Designing a minibinder against a Streptomyces TlpA family protein

Oily side chains gain from being covered, while charged groups and backbone amides give up water only at a cost unless they find a partner. This site, on a TlpA family protein disulfide reductase from Streptomyces, mixes all three, and an 88-residue minibinder has to accommodate them together. Every structure here is computed, and every change in binding is a prediction rather than a measurement.

Target sequence: MKRPCRAAILTAAFATALAGCSAPEEPLRTYRSLPEQPLFRSIRPADRPDAPALAGTSLAGKPLSLADHRGEVVVVNAWASWCGPCRAEAPALNRIQRELGDRGVRVMGINNDTELGDARAFEGDYALGYPSLHDPLGKQFFKLPKGLVNTQGLPFTVFVDRAGKLAGAVSGGVSEEDLEAILGALLKEKSGAG

Starting binder: GDNFLTLVALGDRIPVFGADPPDSSDDEFNFLNPEEIEIDDDGIVTITVPADQVDDEDEFNAYVIAYDRDTNILYPRRHRFILEELLQ

Structure prediction before any mutation:
């Protein structure tokens, strides 16, 4: 909707009210961004590759496999006990598992600590409400498609849709707000073989 | 070939495409229409926008999105923008 005639202020040296009709110009503002933003990648459904077979032994010594969660949206979070940003995001991941688990969301960790004891101590200290694979050699990381996420740094998070396809990834820490937006979109998608 | 577009989406919600691009009438993304966009070698983004597009706020969050039109892959990065005159 345009405002064809709003500049009707003329009585003398001003143009006629109708001849001067133009919208007031908004002042321009210049903004500069702050550095250090997480890198996110989103893959539309038609282009998503199959998630790799992420499977092995959990920190508790039990079998754990991504394939067991087909039909759920899976948040795969790579972490290590020495990783500061991993500590910062852990509470958000716990809340996501607690609040969205009954709605078809599953959090699964991949731990990169060399020493299992360090991984278990972190798991206890942060009361992680989801299991993690122990992956000291990074073997699970090598299964991820090149270019999806920078696996040379931690944390990173990979999202798997309900059809078992890679839907996206975040390199670096992830906020609760971003998790909720991503997972909300993935939960709204029609089921897999659709 | 490289067929990238730069988009700027005001707000804190990460742009995520589903099966089809979001319907602009129903999505909560508020795309800005900057008169100038510059991105330096360090990834610092400078934008010049009409004040009403950002409610004349001194700072705001936005996603700067490199959209690859050949693959339909989005590369959003969240930025916190500060009015340039306040960065003195």
């Amino acid at each position: 909707m345009k405002r064809p005639c709003r500049a009707a202020i003329l009585t003398a040296a001003f143009a006629t009210a109708l001849a001067g009709c133009s919208a007031p110009e908004e002042p321009l503002r210049t903004y500069r961004s702050l550095p250090e933003q997480p890198l996110f990648r989103s893959i539309r459904p038609a282009d998503r590759p199959d998630a790799p077979a992420l499977a092995g032994t959990s920190l508790a010594g039990k079998p754990l496999s991504l394939a067991d969660h087909r039909g759920e949206v899976v948040v795969v979070n790579a972490w290590a006990s020495w990783c500061g940003p991993c500590r910062a995001e852990a509470p958000a991941l716990n809340r996501i598992q607690r609040e969205l688990g009954d709605r078809g969301v599953r959090v699964m960790g991949i731990n990169n600590d060399t020493e299992l004891g360090d991984a278990r101590a972190f798991e206890g200290d942060y009361a992680l409400g989801y299991p993690s694979l122990h992956d000291p050699l990074g073997k699970q990381f090598f299964k991820l498609p090149k270019g999806l996420v920078n696996t040379q740094g931690l944390p990173f998070t990979v999202f798997v849709d309900r059809a078992g396809k890679l839907a996206g990834a975040v390199s670096g820490g992830v906020s609760e707000e971003d998790l909720e937006a991503i997972l909300g979109a993935l939960l709204k998608e029609k089921s897999g073989a659709g | 070939g490289d067929n990238f577009l730069t988009l700027v989406a005001l707000g804190d919600r990460i742009p995520v495409f589903g099966a089809d691009p979001p319907d602009s009438s129903d999505d909560e993304f508020n795309f800005l229409n900057p008169e100038e966009i510059e991105i330096d070698d360090d990834g610092i983004v400078t934008i010049t926008v009409p004040a009403d597009q950002v409610d004349d706020e001194d700072e705001f969050n936005a996603y700067v999105i490199a959209y690859d039109r050949d693959t339909n892959i989005l590369y959003p990065r969240r930025h916190r923008f500060i009015l340039e005159e306040l960065l003195q």

Each mutant is made from the best design so far, the incumbent, and compared with it. Swaps always refer to binder residues. The first incumbent is the starting binder, which cannot be placed on the target with confidence.

Q: What do P50E, R78K and I82F do together?

A: The mutant ranks about level with the start, which stays. These strand swaps add an acid, exchange one base for another and introduce an aromatic ring, but neither design docks reliably enough to compare contacts.

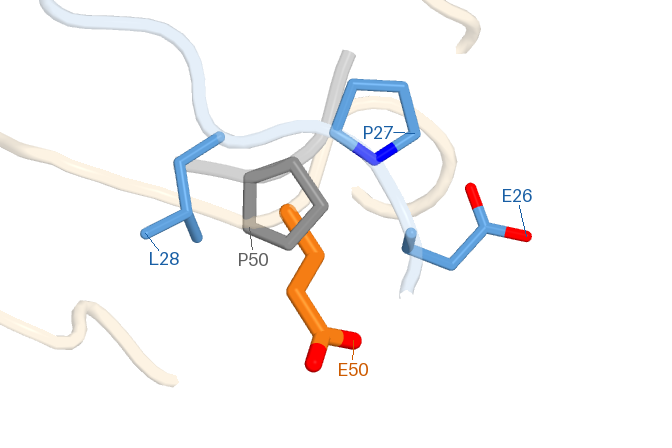
P50E near target E26, P27 and L28, with the old side chain gray, the new one orange and target residues blue. Here and below, any dashes link polar atoms that lie close in one sampled model; only those that persist from model to model count as bonds in the text.

Q: How about A19G, F60Y and R78K?

A: The ranking hardly moves, and the start remains. Dropping a methyl in a loop and adding a hydroxyl on a strand, alongside the lysine, leaves the binder's position unresolved.

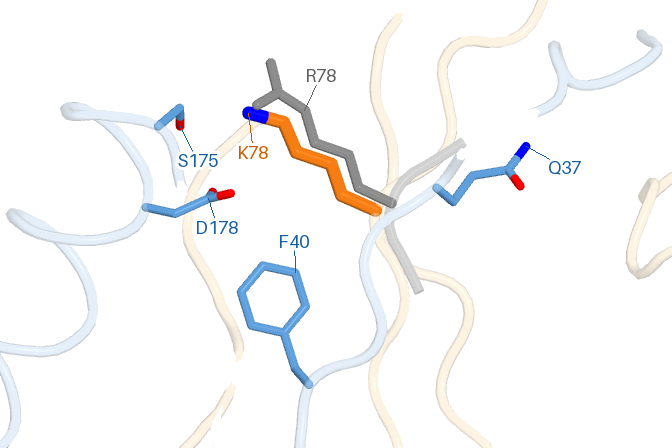
R78K with target Q37, F40, S175 and D178.

Q: What does R78K do alone?

A: It is predicted to be harmless but is not kept. K78 rests against target Q37, whereas the arginine had no dependable placement, yet this contact brings no evident advantage.

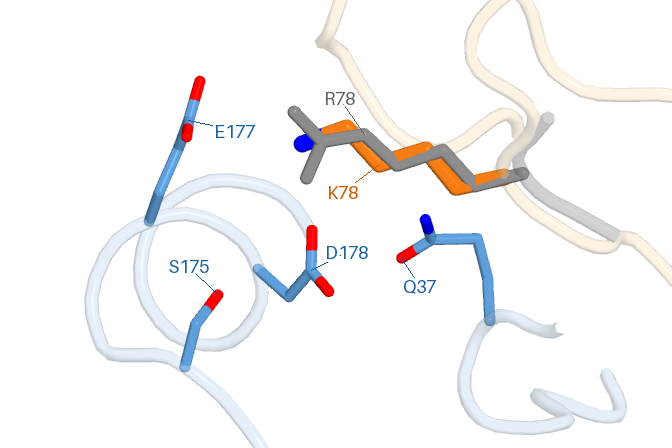
R78K with target Q37, S175, E177 and D178.

Q: What follows from I44L, L74T and E84F?

A: Predicted binding is essentially unchanged, so the start stays. One strand residue is reshaped, another turns polar and a loop acid becomes aromatic, all without a settled docking position.

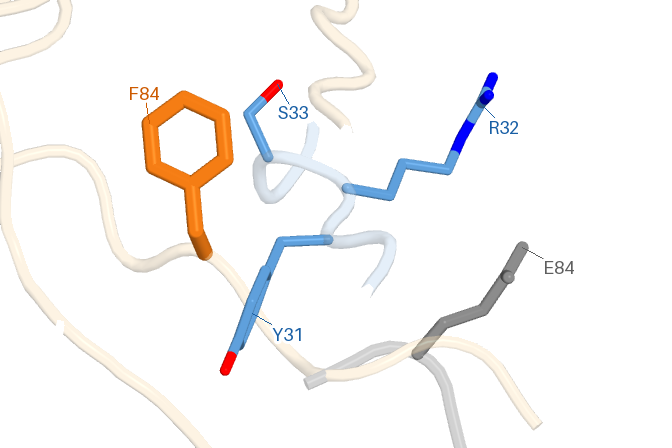
E84F in superimposed designs, with target Y31, R32 and S33.

Q: And A51E, D52S and L83I?

A: This mutant also ties with the start and is set aside. It moves a negative charge one place along a loop and alters a strand residue's branching, with no trustworthy interface before or after.

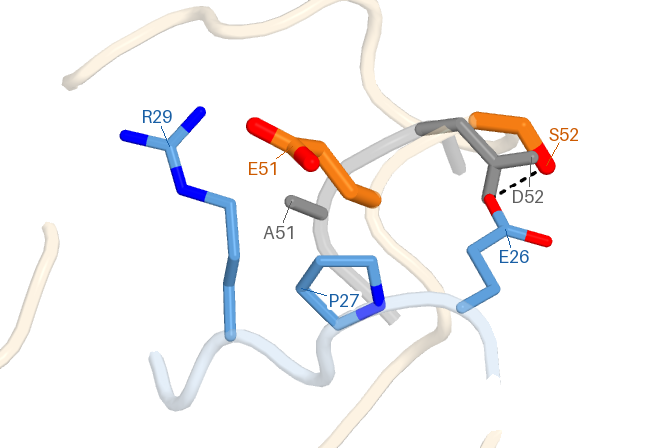
A51E and D52S with target E26, P27 and R29.

Q: What is the effect of G18F, D56Q and F81N?

A: The mutant ranks worse, and the start holds. Losing a flexible loop glycine or a hydrophobic strand residue could be costly, but neither design has dependable contacts to explain the drop.

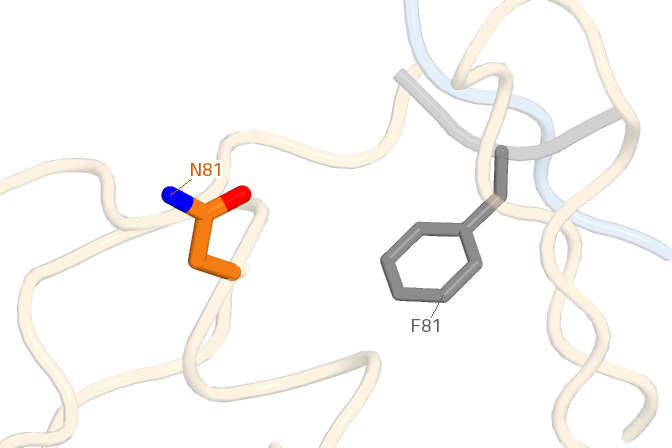
F81N in superimposed designs, with no target residue close enough to draw.

Q: What happens with E36R?

A: It is predicted to boost binding greatly, and this mutant becomes the incumbent. The binder now has a defined position, with R36, on its second strand, lying against target L28. Arginine's long stem can cover a leucine, and reversing a charge on this very acidic binder may ease repulsion. R36 shows no salt bridge, however, and its contact hardly explains so large a gain.

In this arrangement, binder I47, I82 and E84 hydrogen-bond, backbone to backbone, with target Y31, R32 and T30 respectively.

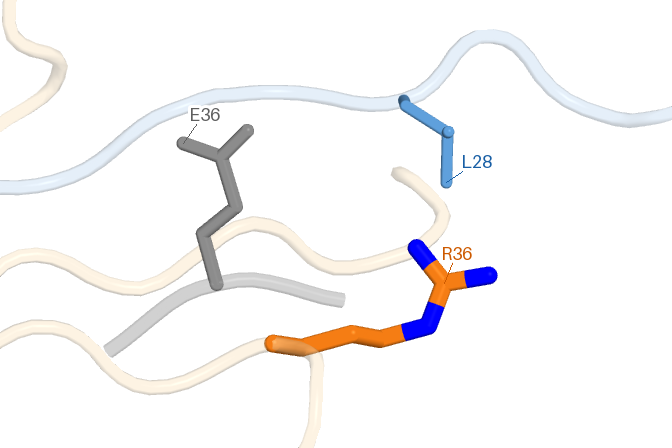
E36R in superimposed designs, with target L28.

Q: How do I47M, E59L and E84Y fare?

A: They rank far lower and are dropped. On the third strand, M47 keeps the backbone bond to target Y31 but loses isoleucine's packing against it. Y84 preserves the glutamate's contacts with target T30 and R32, and position 59 makes no lasting contact either way.

The binder also shifts, gaining contacts at target L28, T30 and D47 while losing others at P35, R44 and D178. Poorer packing may contribute, but no single swap can be blamed.

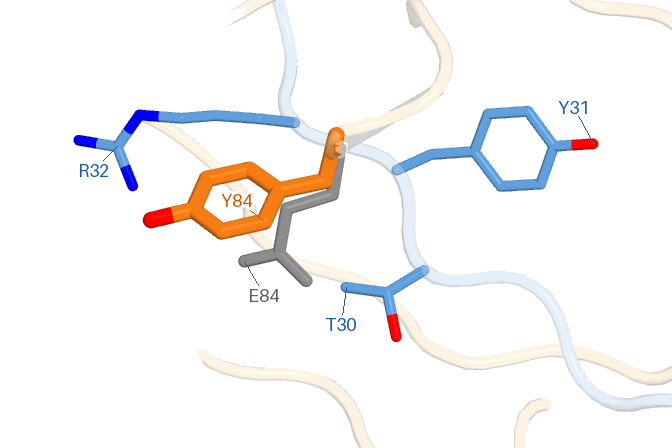
E84Y in superimposed designs, with target T30, Y31 and R32.

Q: What does V16P do?

A: Predicted binding diminishes sharply, so the E36R design stays. Loop residue V16 only grazes target helix residues A181 and A185, yet with proline the whole docking becomes uncertain. Proline restricts the backbone and removes its NH, so an altered loop shape is a plausible cause.

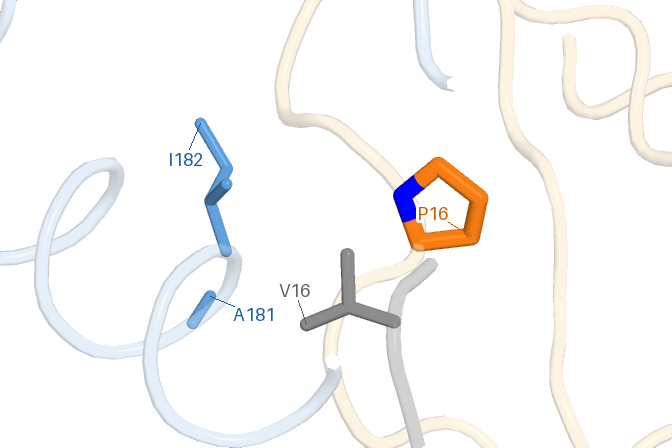
V16P in superimposed designs, with target A181 and I182.

Q: What about N72G?

A: The mutant ranks much worse and is not adopted. N72, on the fifth strand, has no persistent target contact, but with glycine the binder loses its defined placement. The contacts do not explain this.

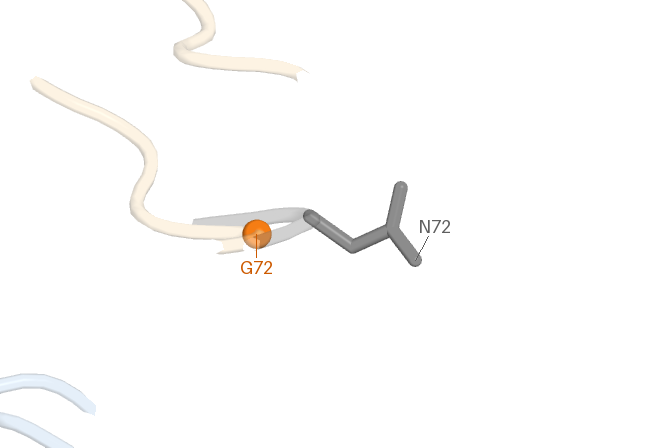
N72G in superimposed designs, with no target residue close enough to draw.

Q: What comes of V16I, I47L and I82D?

A: The combination is predicted to be very harmful, and the incumbent stands. Beforehand, V16 skims the target helix, I47 lies against target Y31 and I82 against target L34. Afterward no placement is reliable. Aspartate is a poor partner for leucine and a poor strand former, making I82D a suspect, though the swaps are not separated.

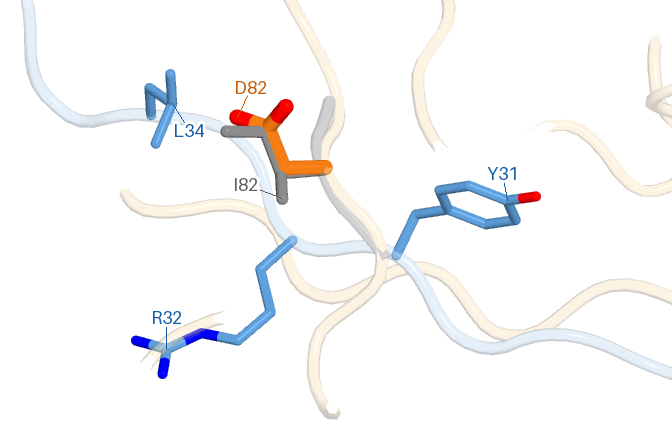
I82D in superimposed designs, with target Y31, R32 and L34.

Q: How does E57L compare?

A: It ranks far below the incumbent and is discarded. Loop residue E57 has a backbone hydrogen bond to target Y31, while the mutant has no clear docking position. Leucine offers the same backbone groups, so that bond does not account for the result.

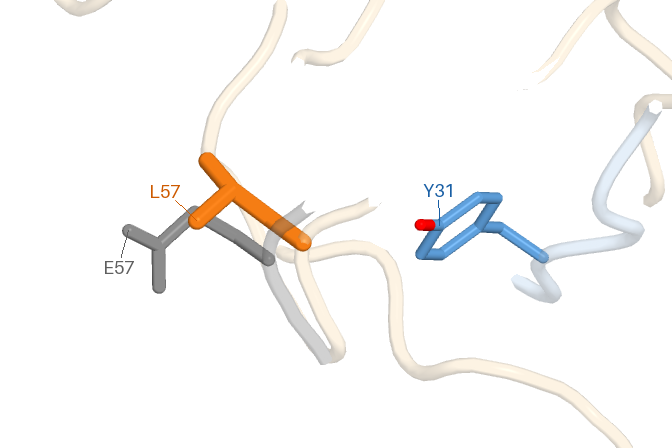
E57L in superimposed designs, with target Y31.

Q: What do D56G, N72G and P76L do together?

A: The mutant ranks far higher and takes over as incumbent, carrying all three swaps along with E36R. Position 56 trades a salt bridge with target R29 for a backbone hydrogen bond to it. G72 brushes target S42, I43, R44 and D47. Position 76, on the fifth strand, still lies against target F40, but its backbone bond moves from target S42 to F40. Leucine supplies the NH that proline lacks, which may allow better strand pairing.

The binder shifts too. Its F17 settles against target S42, F159 and G168, while F4 and Y75 leave target R44 and I14 leaves target D178. No swap earns the credit alone, and N72G, predicted to be very harmful by itself, evidently depends on its context.

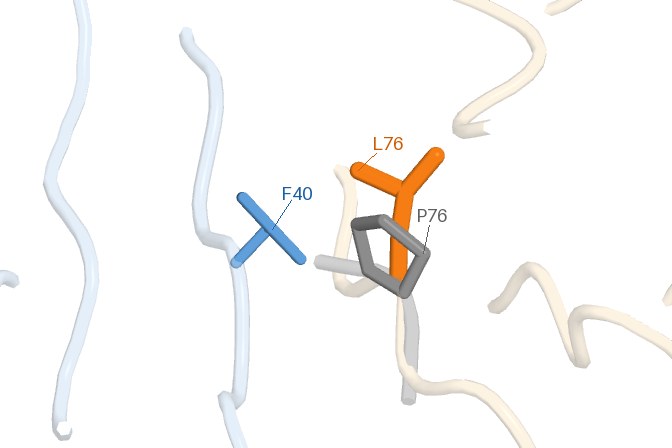
P76L in superimposed designs, with target F40.

Q: What does D52H change?

A: The ranking is much the same, and the incumbent stays. Loop residue D52 sits close to target E26, acid beside acid. Histidine removes that pairing and hydrogen-bonds to E26, and binder P50 gains contact there too. Water may screen these loop charges enough that the tidier chemistry matters little.

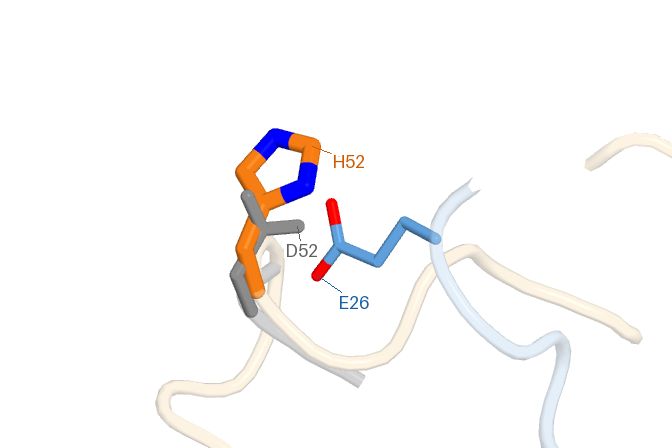
D52H with target E26.

Q: And L83W?

A: It is predicted to be neutral and is not retained. On the fifth strand, tryptophan lies against target R29 and Y31, just as leucine does. Binder I44 gains contact with target R32 as E84 loses it, and E57 adds a backbone bond to target R29. The extra bulk seems tolerated but unnecessary.

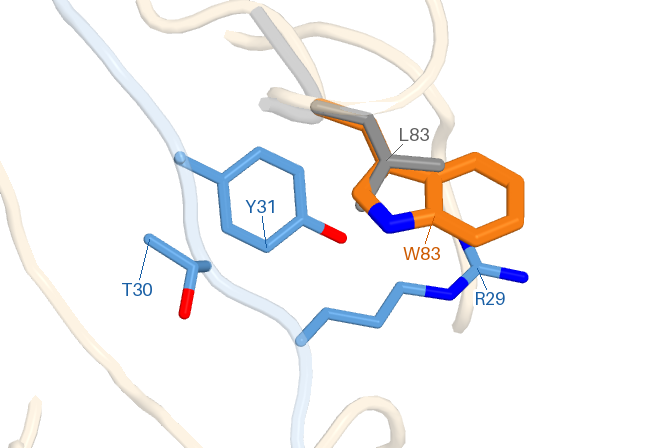
L83W with target R29, T30 and Y31.

Q: What results from E57L, H79N and I82V?

A: This mutant ranks lower, leaving the incumbent in place. L57 keeps the backbone bond to target Y31, and V82 keeps its contacts with target R32 and L34. N79 still touches target S33 but loses histidine's hydrogen bond to it and its packing against target P35.

Nearby, binder R77 leaves target P35 and R78 loses its backbone bond to target E36, while G18 lets go of target R48. New contacts at target D178 and R32 apparently do not compensate. H79N may loosen this stretch, but it is not isolated, and E57L alone ranked far worse in the previous incumbent.

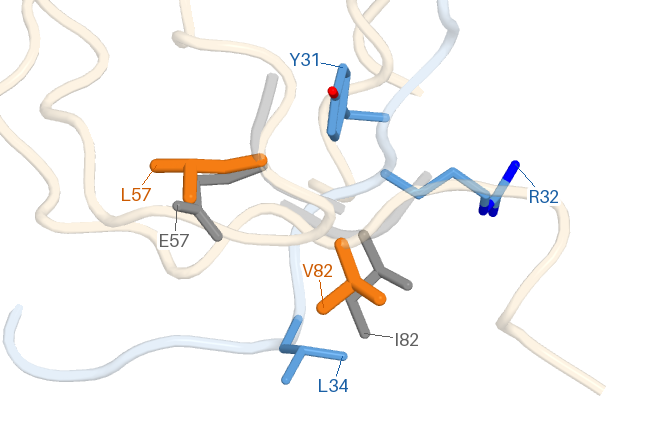
I82V and E57L with target Y31, R32 and L34.

The best design overall carries E36R, D56G, N72G and P76L. It ranks far above the start, and its modelled interface is confident.

Final binder: GDNFLTLVALGDRIPVFGADPPDSSDDEFNFLNPERIEIDDDGIVTITVPADQVDGEDEFNAYVIAYDRDTGILYLRRHRFILEELLQ

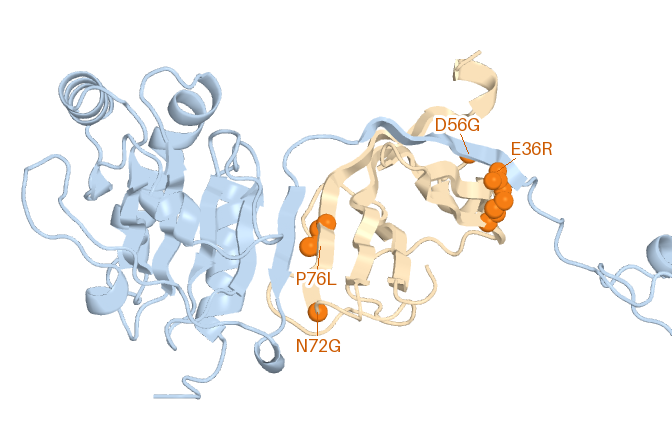
The whole final complex, with the target pale blue, the binder pale orange and side chains that differ from the start as orange spheres.

Q: What does this target want from a binder?

A: The predictions favor backbone pairing along target P27 to S42, supplied by binder V45 to A51 on one side and L74 to E84 on the other. Hydrophobic side chains accompany it: binder V49, F60, F81 and L83 against target Y31, I82 against target L34, and L76 and I14 against target F40. Binder F17 covers a patch including target F159, I182 and L186.

Polar partners complete the modelled interface. Binder D58 and D20 meet target R29 and R44, binder R13 and R78 meet target E177 and E36, and H79 hydrogen-bonds to target S33. Most of these roles are read from the structure rather than tested singly.

The predictions also favor arginine over glutamate at binder position 36, though it has no target contact in the final model, and G56, G72 and L76 as a set. They argue against proline at 16, leucine at 57 and glycine at 72 on its own and, less certainly, against replacing I47 or H79 or putting an acid at 82. Histidine at 52 and tryptophan at 83 bring no predicted gain.